The target is a [ribosomal protein bS18]-alanine N-acetyltransferase from Betaproteobacteria, and the sequence shown may be a single domain of it. The binding site spans several strands and their neighbouring loops, and mixes hydrophobic, aromatic and charged side chains. The binder is a helical minibinder of 84 residues.

Target sequence: MSAQLKVEPVSLRFQKLAEHQLPAVVAIESSVYAFPWTHGNFRDSLYSAYDCIGAWHGDELVGYSVTMPALEEMHLLNLAVAKHWQGRGIGATILQHLIAEAGPTKCEVIYLEVRPTNIAGLRLYARFGFRQLGLRRDYYPAVTGREDALFLGLNIKASVPHAPR

Starting design: MTLEEQIEEAIEEVVEEGVAAARKIVEELLEDEDVRKSLKELSKEELKEIHRKFRDLPPNQKPLIAVIAVFKLLEEYHKELKAQ

Here is the predicted structure of the unmutated complex.
Amino acid sequence: MSAQLKVEPVSLRFQKLAEHQLPAVVAIESSVYAFPWTHGNFRDSLYSAYDCIGAWHGDELVGYSVTMPALEEMHLLNLAVAKHWQGRGIGATILQHLIAEAGPTKCEVIYLEVRPTNIAGLRLYARFGFRQLGLRRDYYPAVTGREDALFLGLNIKASVPHAPR
Amino acid sequence: MTLEEQIEEAIEEVVEEGVAAARKIVEELLEDEDVRKSLKELSKEELKEIHRKFRDLPPNQKPLIAVIAVFKLLEEYHKELKAQ
Repeated sequence: MSAQLKVEPVSLRFQKLAEHQLPAVVAIESSVYAFPWTHGNFRDSLYSAYDCIGAWHGDELVGYSVTMPALEEMHLLNLAVAKHWQGRGIGATILQHLIAEAGPTKCEVIYLEVRPTNIAGLRLYARFGFRQLGLRRDYYPAVTGREDALFLGLNIKASVPHAPR
Repeated sequence: MTLEEQIEEAIEEVVEEGVAAARKIVEELLEDEDVRKSLKELSKEELKEIHRKFRDLPPNQKPLIAVIAVFKLLEEYHKELKAQ
């Protein structure tokens, strides 16, 4: 087995985002996505009672997530890790946090959309057992035309799988 | 109009006004006694099925964020109506 370059876990605190922290969120968002959410999108999320959670290493924001629960579903709307922190398992730690927070609730499933070209995201979600449930054609903007989204789900209550709807 | 058609109109209003207006729009929808009665008569499973129908529409017809916002609020009011 080859030696791994970086093995140390990154210690993270999870905390609801506040409006004054949005410039740091937007800086990360703009640096990691070709079609980033706007400052206004994040502000609207905060005031609309979405669960906007920052991941902090010391005083530095290193990642965040935006989720919205509805009807025993949790929709993961955004998940990002600052570019210079990527490759250290932070995305997995954020996702583990979301799953742990959902466990004692009525939530039965986490859904998300992801670009087929987001290979790192797809590998992360596959590792956690997310399964592809469908395809949303022309969902995302792209440099040329539009890009489909893969619709993925993770059942978080250990129950008999439901028939497709 | 059916409940589904009234929900669709509420979603369209949220698209036009923004997600921050979703609570006001849903509350206005529920000022109609017939709408409240129709919502109360739904089982939880029926409400989930209507949600899936709108959730699964192409995004260029109904932005997903507006759909989720409306159904989060409909779930809240459905619970309140059932508890009465």

All structures and binding outcomes here are computed rather than measured. Each variant is made from, and compared with, the current lead, which at first is the starting design.

## Variant 1

The replacements are V to A at position 19, A to Y at 20, I to V at 68 and F to Y at 71. In helix 2, V19 rests against target Y50 and A20 grazes target S48. In helix 5, I68 contacts target M68 and H75, and F71 contacts target L71. With these replacements, predicted binding weakens. No reliable pose emerges, and the loss cannot be assigned to any one change.

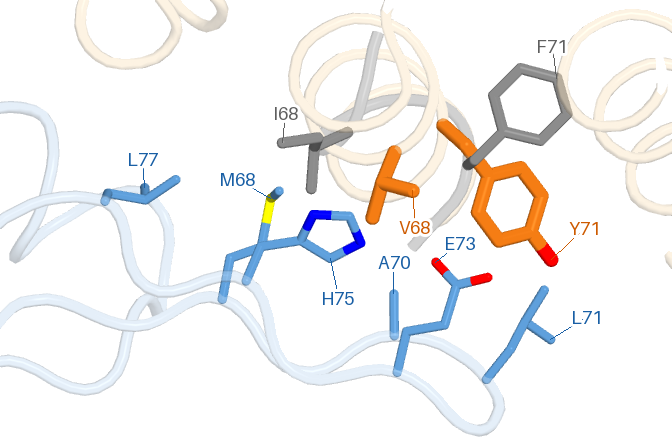
I to V at 68 and F to Y at 71 near target M68, L71 and H75, with old side chains gray, new ones orange and target residues blue. Here and below, any dashes link polar atoms that lie close in one sampled model; the description keeps to bonds found in a majority of the models.

## Variant 2

The replacement is E to Q at position 75, in helix 5. E75 lies against target L71, hydrogen bonds to its backbone and forms a salt bridge with target K106. Our model estimates that the replacement diminishes binding, and it yields no dependable pose. Glutamine keeps the shape but lacks the charge, which suggests that the salt bridge matters in this design.

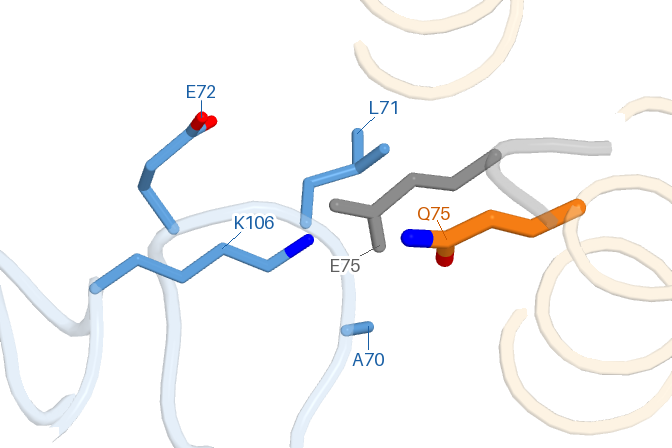
E to Q at 75, with target L71, E72 and K106.

## Variant 3

This variant has E to W at position 45, R to F at 52, K to F at 72 and E to L at 75. E45 and R52, in helix 4, make no lasting target contact. K72 leans on target M68, and E75 engages target L71 and K106. We would expect binding to be weaker than the current lead's. The pose is uncertain. Leucine can supply neither the hydrogen bond nor the salt bridge of E75, though the new aromatic residues may also contribute.

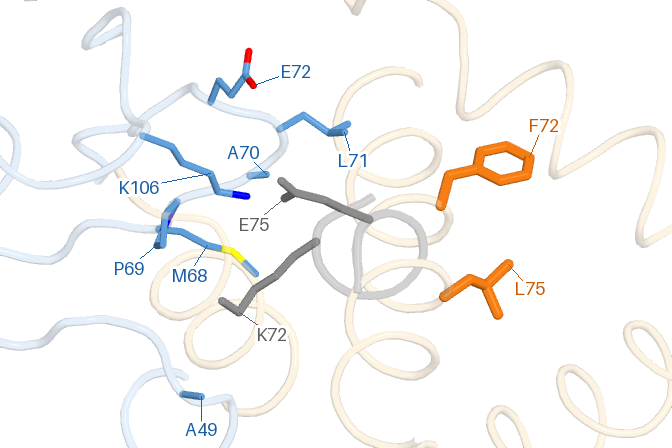
K to F at 72 and E to L at 75, laid onto the earlier pose near target M68, L71 and K106.

## Variant 4

The binder is changed by V to L at position 19, which contacts target Y50, and E to Q at 75, which pairs with target K106. What follows for predicted binding is impairment, again without a trustworthy pose. The glutamine is unfavorable alone in variant 2, so the leucine evidently fails to rescue it.

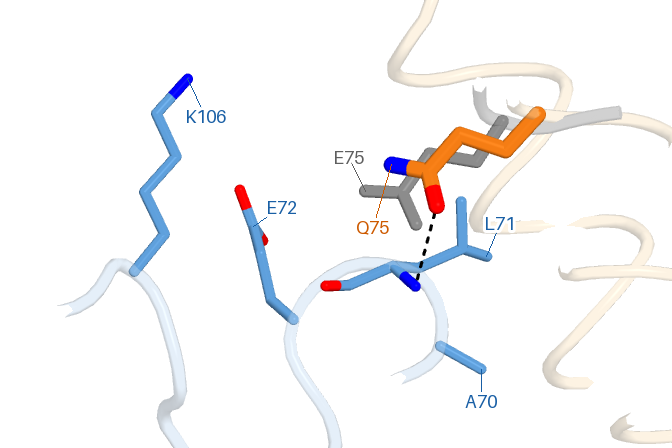
E to Q at 75, beside target A70, L71 and K106.

## Variant 5

The replacements are E to Q at position 17 and K to R at 44. E17, in helix 1, has no stable target contact, while K44, in helix 4, lies against target E72 and forms a salt bridge with it. With this pair, predicted binding improves, and the variant becomes the current lead.

R44 keeps the salt bridge, Q17 stays off the interface, and binder E75 now sits near the like charge of target E72. Arginine's broad charged group may suit that glutamate, but the contacts show no clear gain and the two replacements are not tested separately.

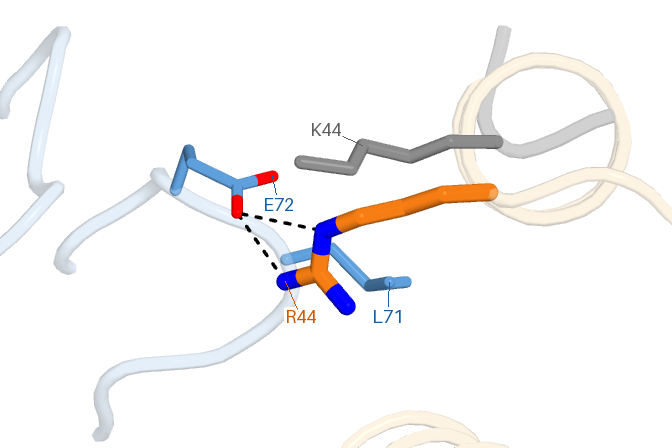
K to R at 44, with target L71 and E72.

## Variant 6

The replacement is I to N at position 68, where isoleucine sits against the target's strand residues M68 and H75. Our model estimates that this reduces binding, and it cannot place the binder with confidence. A polar amide is probably a poor substitute for a branched hydrocarbon on this patch.

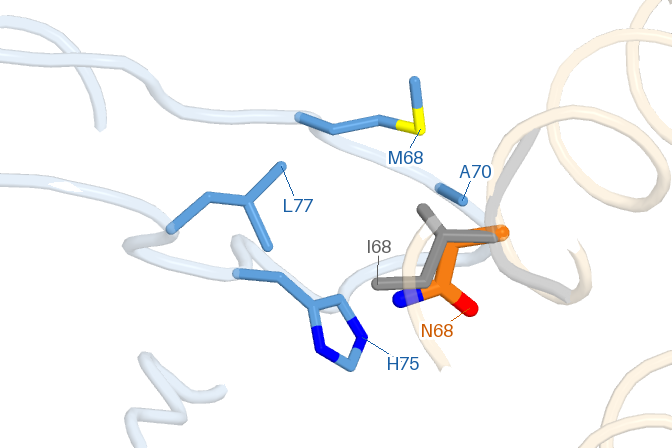
I to N at 68, laid onto the earlier pose near target M68 and H75.

## Variant 7

This variant has A to S at position 20, which in the current lead contacts target D44. We would expect binding to be on par with the current lead's, so the serine is not kept. S20 only brushes target D44 and S48, and binder V19 loses a backbone hydrogen bond to target S48. The added hydroxyl appears to find no useful partner.

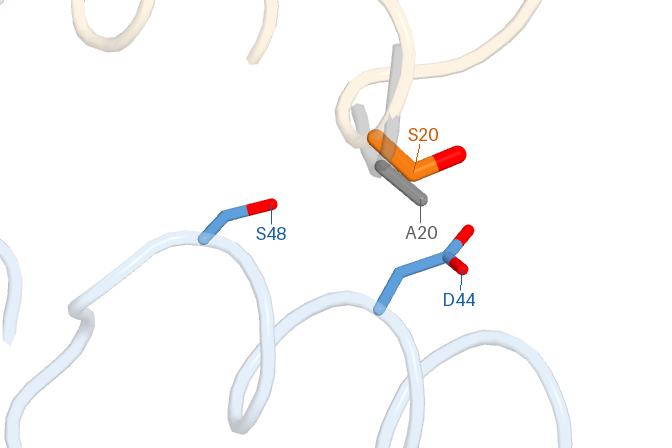
A to S at 20, with target D44 and S48.

## Variant 8

The binder is changed by P to A at position 58, a loop residue between helices 4 and 5 with no persistent target contact. What follows for predicted binding is a large enhancement, and this variant becomes the current lead.

A58 itself only skims target R136 and Y139. Nearby, however, binder D56 gains a backbone hydrogen bond to target R136, and binder N60 settles against target Y139. Farther away, V19 trades its backbone hydrogen bond to target S48 for packing, F71 eases off target L71, and E75 is no longer close to target E72. Removing proline's backbone constraint plausibly lets the loop fit the target better.

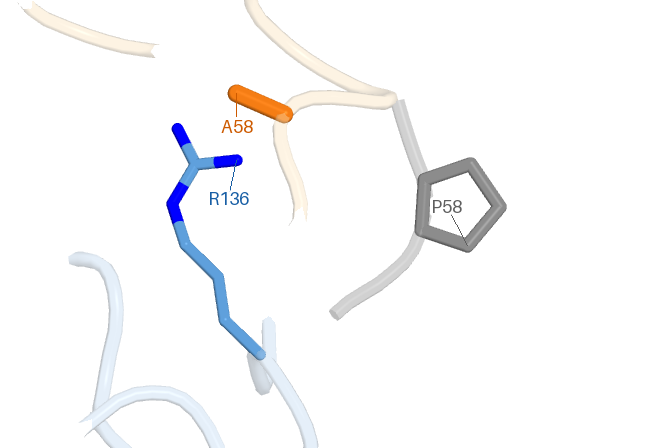
P to A at 58 near target R136, with the old binder laid onto the new pose.

## Variant 9

The replacement is I to S at position 68, which contacts target M68 and H75. With serine here, predicted binding weakens sharply. S68 still touches target M68 and hydrogen bonds to target H75. Binder A20 and L64 gain contacts, but packing on target S48 and Y139 is reduced, and binder Q61 loses its hydrogen bond to target W37. As with asparagine, a polar group seems unable to stand in for isoleucine's hydrophobic bulk.

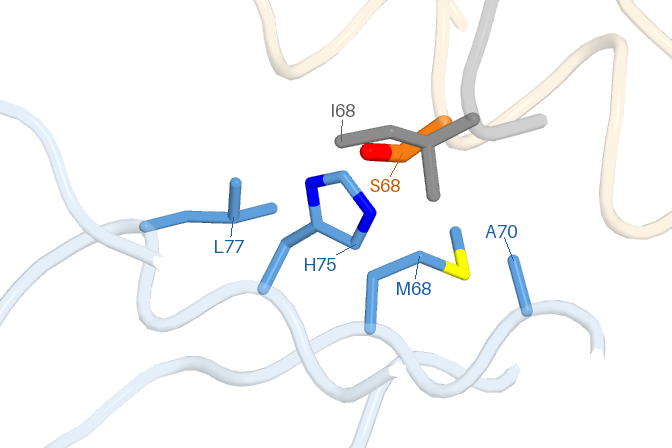
I to S at 68, with target M68, H75 and L77.

## Variant 10

The replacements are R to Y at position 55, D to S at 56, L to I at 64 and F to G at 71. R55, in helix 4, forms a salt bridge with target E73 and lies against target H75 and Y111. Both R55 and D56 make backbone hydrogen bonds to target R136. L64 lightly touches target E113, R136 and Y139, and F71 grazes target A70. Our model estimates that the set greatly diminishes binding.

Y55 contacts target H75, Y111 and F151 and hydrogen bonds to target E113. The backbone bonds survive, I64 meets target Y139, G71 has no lasting contact, and binder R52 takes up a salt bridge with target E73. Losing R55's charge may be costly even so, and glycine may destabilize helix 5, but neither effect is isolated.

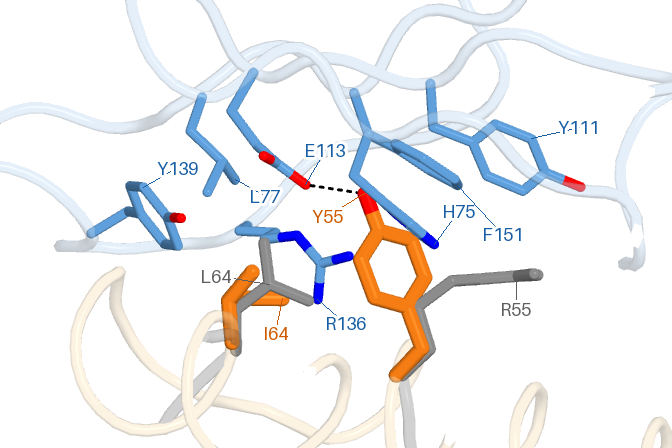
R to Y at 55 and L to I at 64, with target H75, Y111, E113 and Y139.

## Variant 11

This variant has L to M at position 64 and F to H at 71. Both old residues touch the target only lightly, L64 at E113, R136 and Y139, and F71 at A70. We would expect binding to match the current lead's, and neither replacement is retained. M64 reaches target H75, H71 remains marginal, and binder Q61 loses a backbone hydrogen bond to target Y139. These positions seem to tolerate substitutes of similar size.

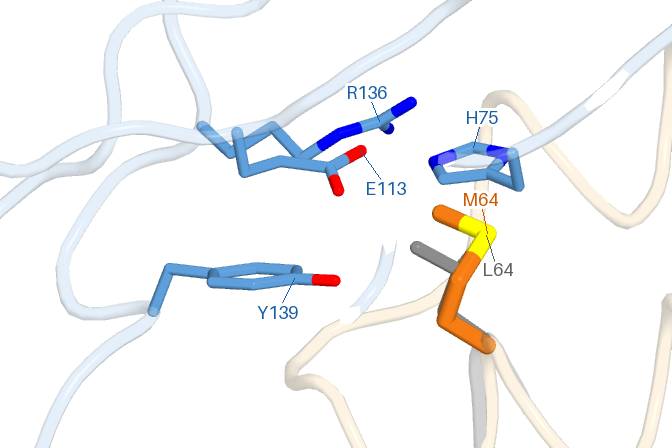
L to M at 64, with target H75, E113 and Y139.

## Variant 12

The binder is changed by S to A at position 38, R to L at 44, H to F at 51 and E to Q at 75. S38, in helix 3, is off the interface. R44 and E75 form salt bridges with target E72 and K106, respectively. H51, in helix 4, contacts target L71 and hydrogen bonds to target E73. The prediction is no net effect on binding, and the current lead stands.

Both salt bridges and the H51 hydrogen bond disappear. F51 packs against target A70, L71 and E73, binder F71 returns to target L71, and Q75 keeps the hydrogen bond to that residue's backbone. Added packing may offset the polar losses. The charge at 75 is therefore dispensable in this setting, unlike in the starting design.

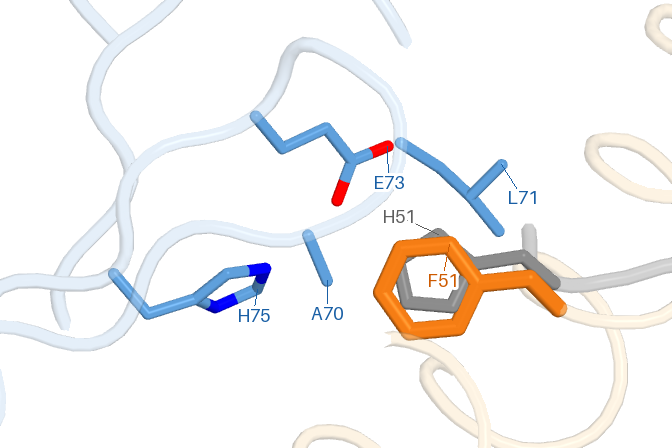
H to F at 51, with target A70, L71 and E73.

## Variant 13

The replacements are Q to I at position 61 and I to Y at 68. Q61, in helix 5, lies against target W37 and Y139 and makes hydrogen bonds with both and with the backbone of target L77. I68 contacts target M68 and H75. With these replacements, predicted binding weakens.

I61 touches target W37 and L77 but makes no hydrogen bonds. Y68 keeps the old contacts, adds target A70 and hydrogen bonds to target E73 and H75. Those gains may not repay the loss of glutamine's bonds, or tyrosine may be too bulky here.

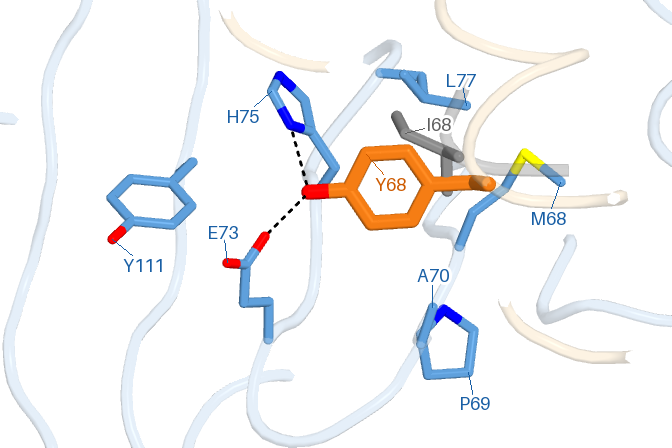
I to Y at 68, with target M68, A70, E73 and H75.

## Variant 14

This variant has R to F at position 55 and I to D at 68. R55 engages target E73, H75, Y111 and R136, next to I68's contacts with target M68 and H75. Our model estimates that the pair greatly reduces binding.

The pose shifts. F55 lands on target M68, A70 and L71, while D68 touches target M68 and hydrogen bonds to target Y50. Binder R52 pairs with target E73, but V19 leaves target S48 and Y50, and R44 loses its salt bridge. Removing a charged anchor while putting a charge on a hydrophobic patch probably unseats the binder.

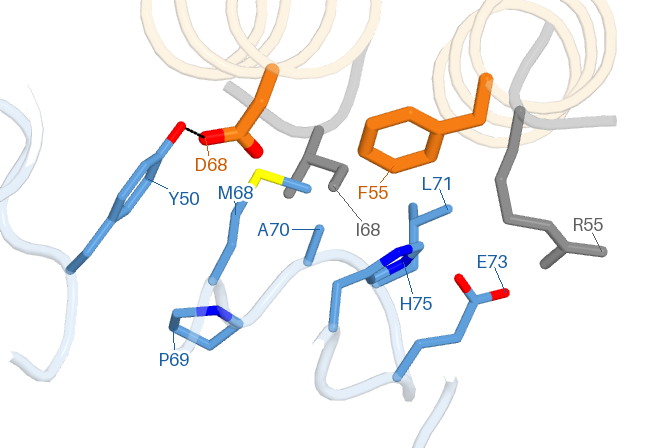
R to F at 55 and I to D at 68, with target Y50, M68, L71 and E73.

## Variant 15

The replacements are A to P at position 20, L to E at 57, P to A at 63 and K to A at 72. A20 grazes target D44 and S48, L57 grazes target R136, and P63 has no stable target contact. K72 lightly touches target A49, M68, P69 and A70. We would expect binding to be stronger than the current lead's, and all four replacements are kept.

P20 now packs against target D44, and A72 against target A70. E57 only brushes target R136 and A63 stays off the interface, while V19 and N60 lose packing on target D44 and Y139, respectively. Compact side chains may fit more snugly, and alanine may steady helix 5, but no single replacement can be credited.

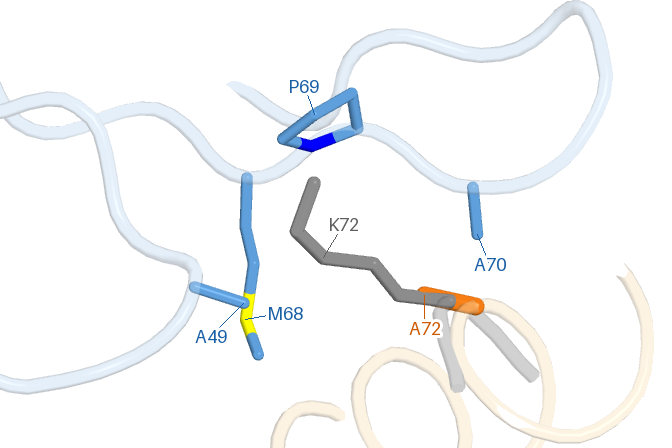
K to A at 72, with target M68, P69 and A70.

## The final design and what the target favors

Variant 15 is the best design overall, combining its replacements with those of variants 5 and 8. It is predicted to bind far better than the starting design, and its interface is modelled with confidence.

Final design: MTLEEQIEEAIEEVVEQGVPAARKIVEELLEDEDVRKSLKELSREELKEIHRKFRDEAPNQKALIAVIAVFALLEEYHKELKAQ

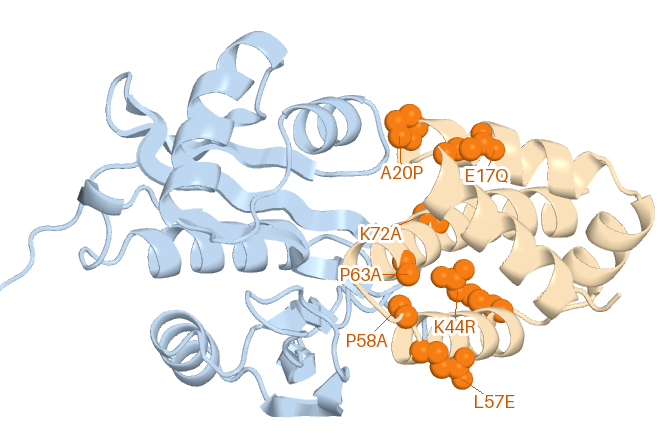
The final complex, with the target pale blue, the binder pale orange and side chains that differ from the start as orange spheres.

The predictions favor an interface carried by binder helices 4 and 5, with V19 and P20 resting on target Y50 and D44. Its hydrophobic center is isoleucine at 65 and 68, over target Y50, M68, H75 and L77. Asparagine or serine at 68 is unfavorable alone, and no variant with another residue there matches its parent.

Around this center, the modelled interface uses arginine at 55 for target E73 and glutamine at 61 for target W37 and the L77 backbone, although neither is tested alone. Basic residues at 44 and 48 meet target E72, and H51 and E75 flank target L71, with E75 also reaching target K106. The charges at 44 and 75 may be exchangeable for extra packing, but with no predicted gain.

The clearest predicted improvement comes from alanine in place of proline at 58, beside target R136 and Y139. The predictions argue against small polar residues at 68, against neutralizing E75 without other changes and, less directly, against aromatic residues at 55.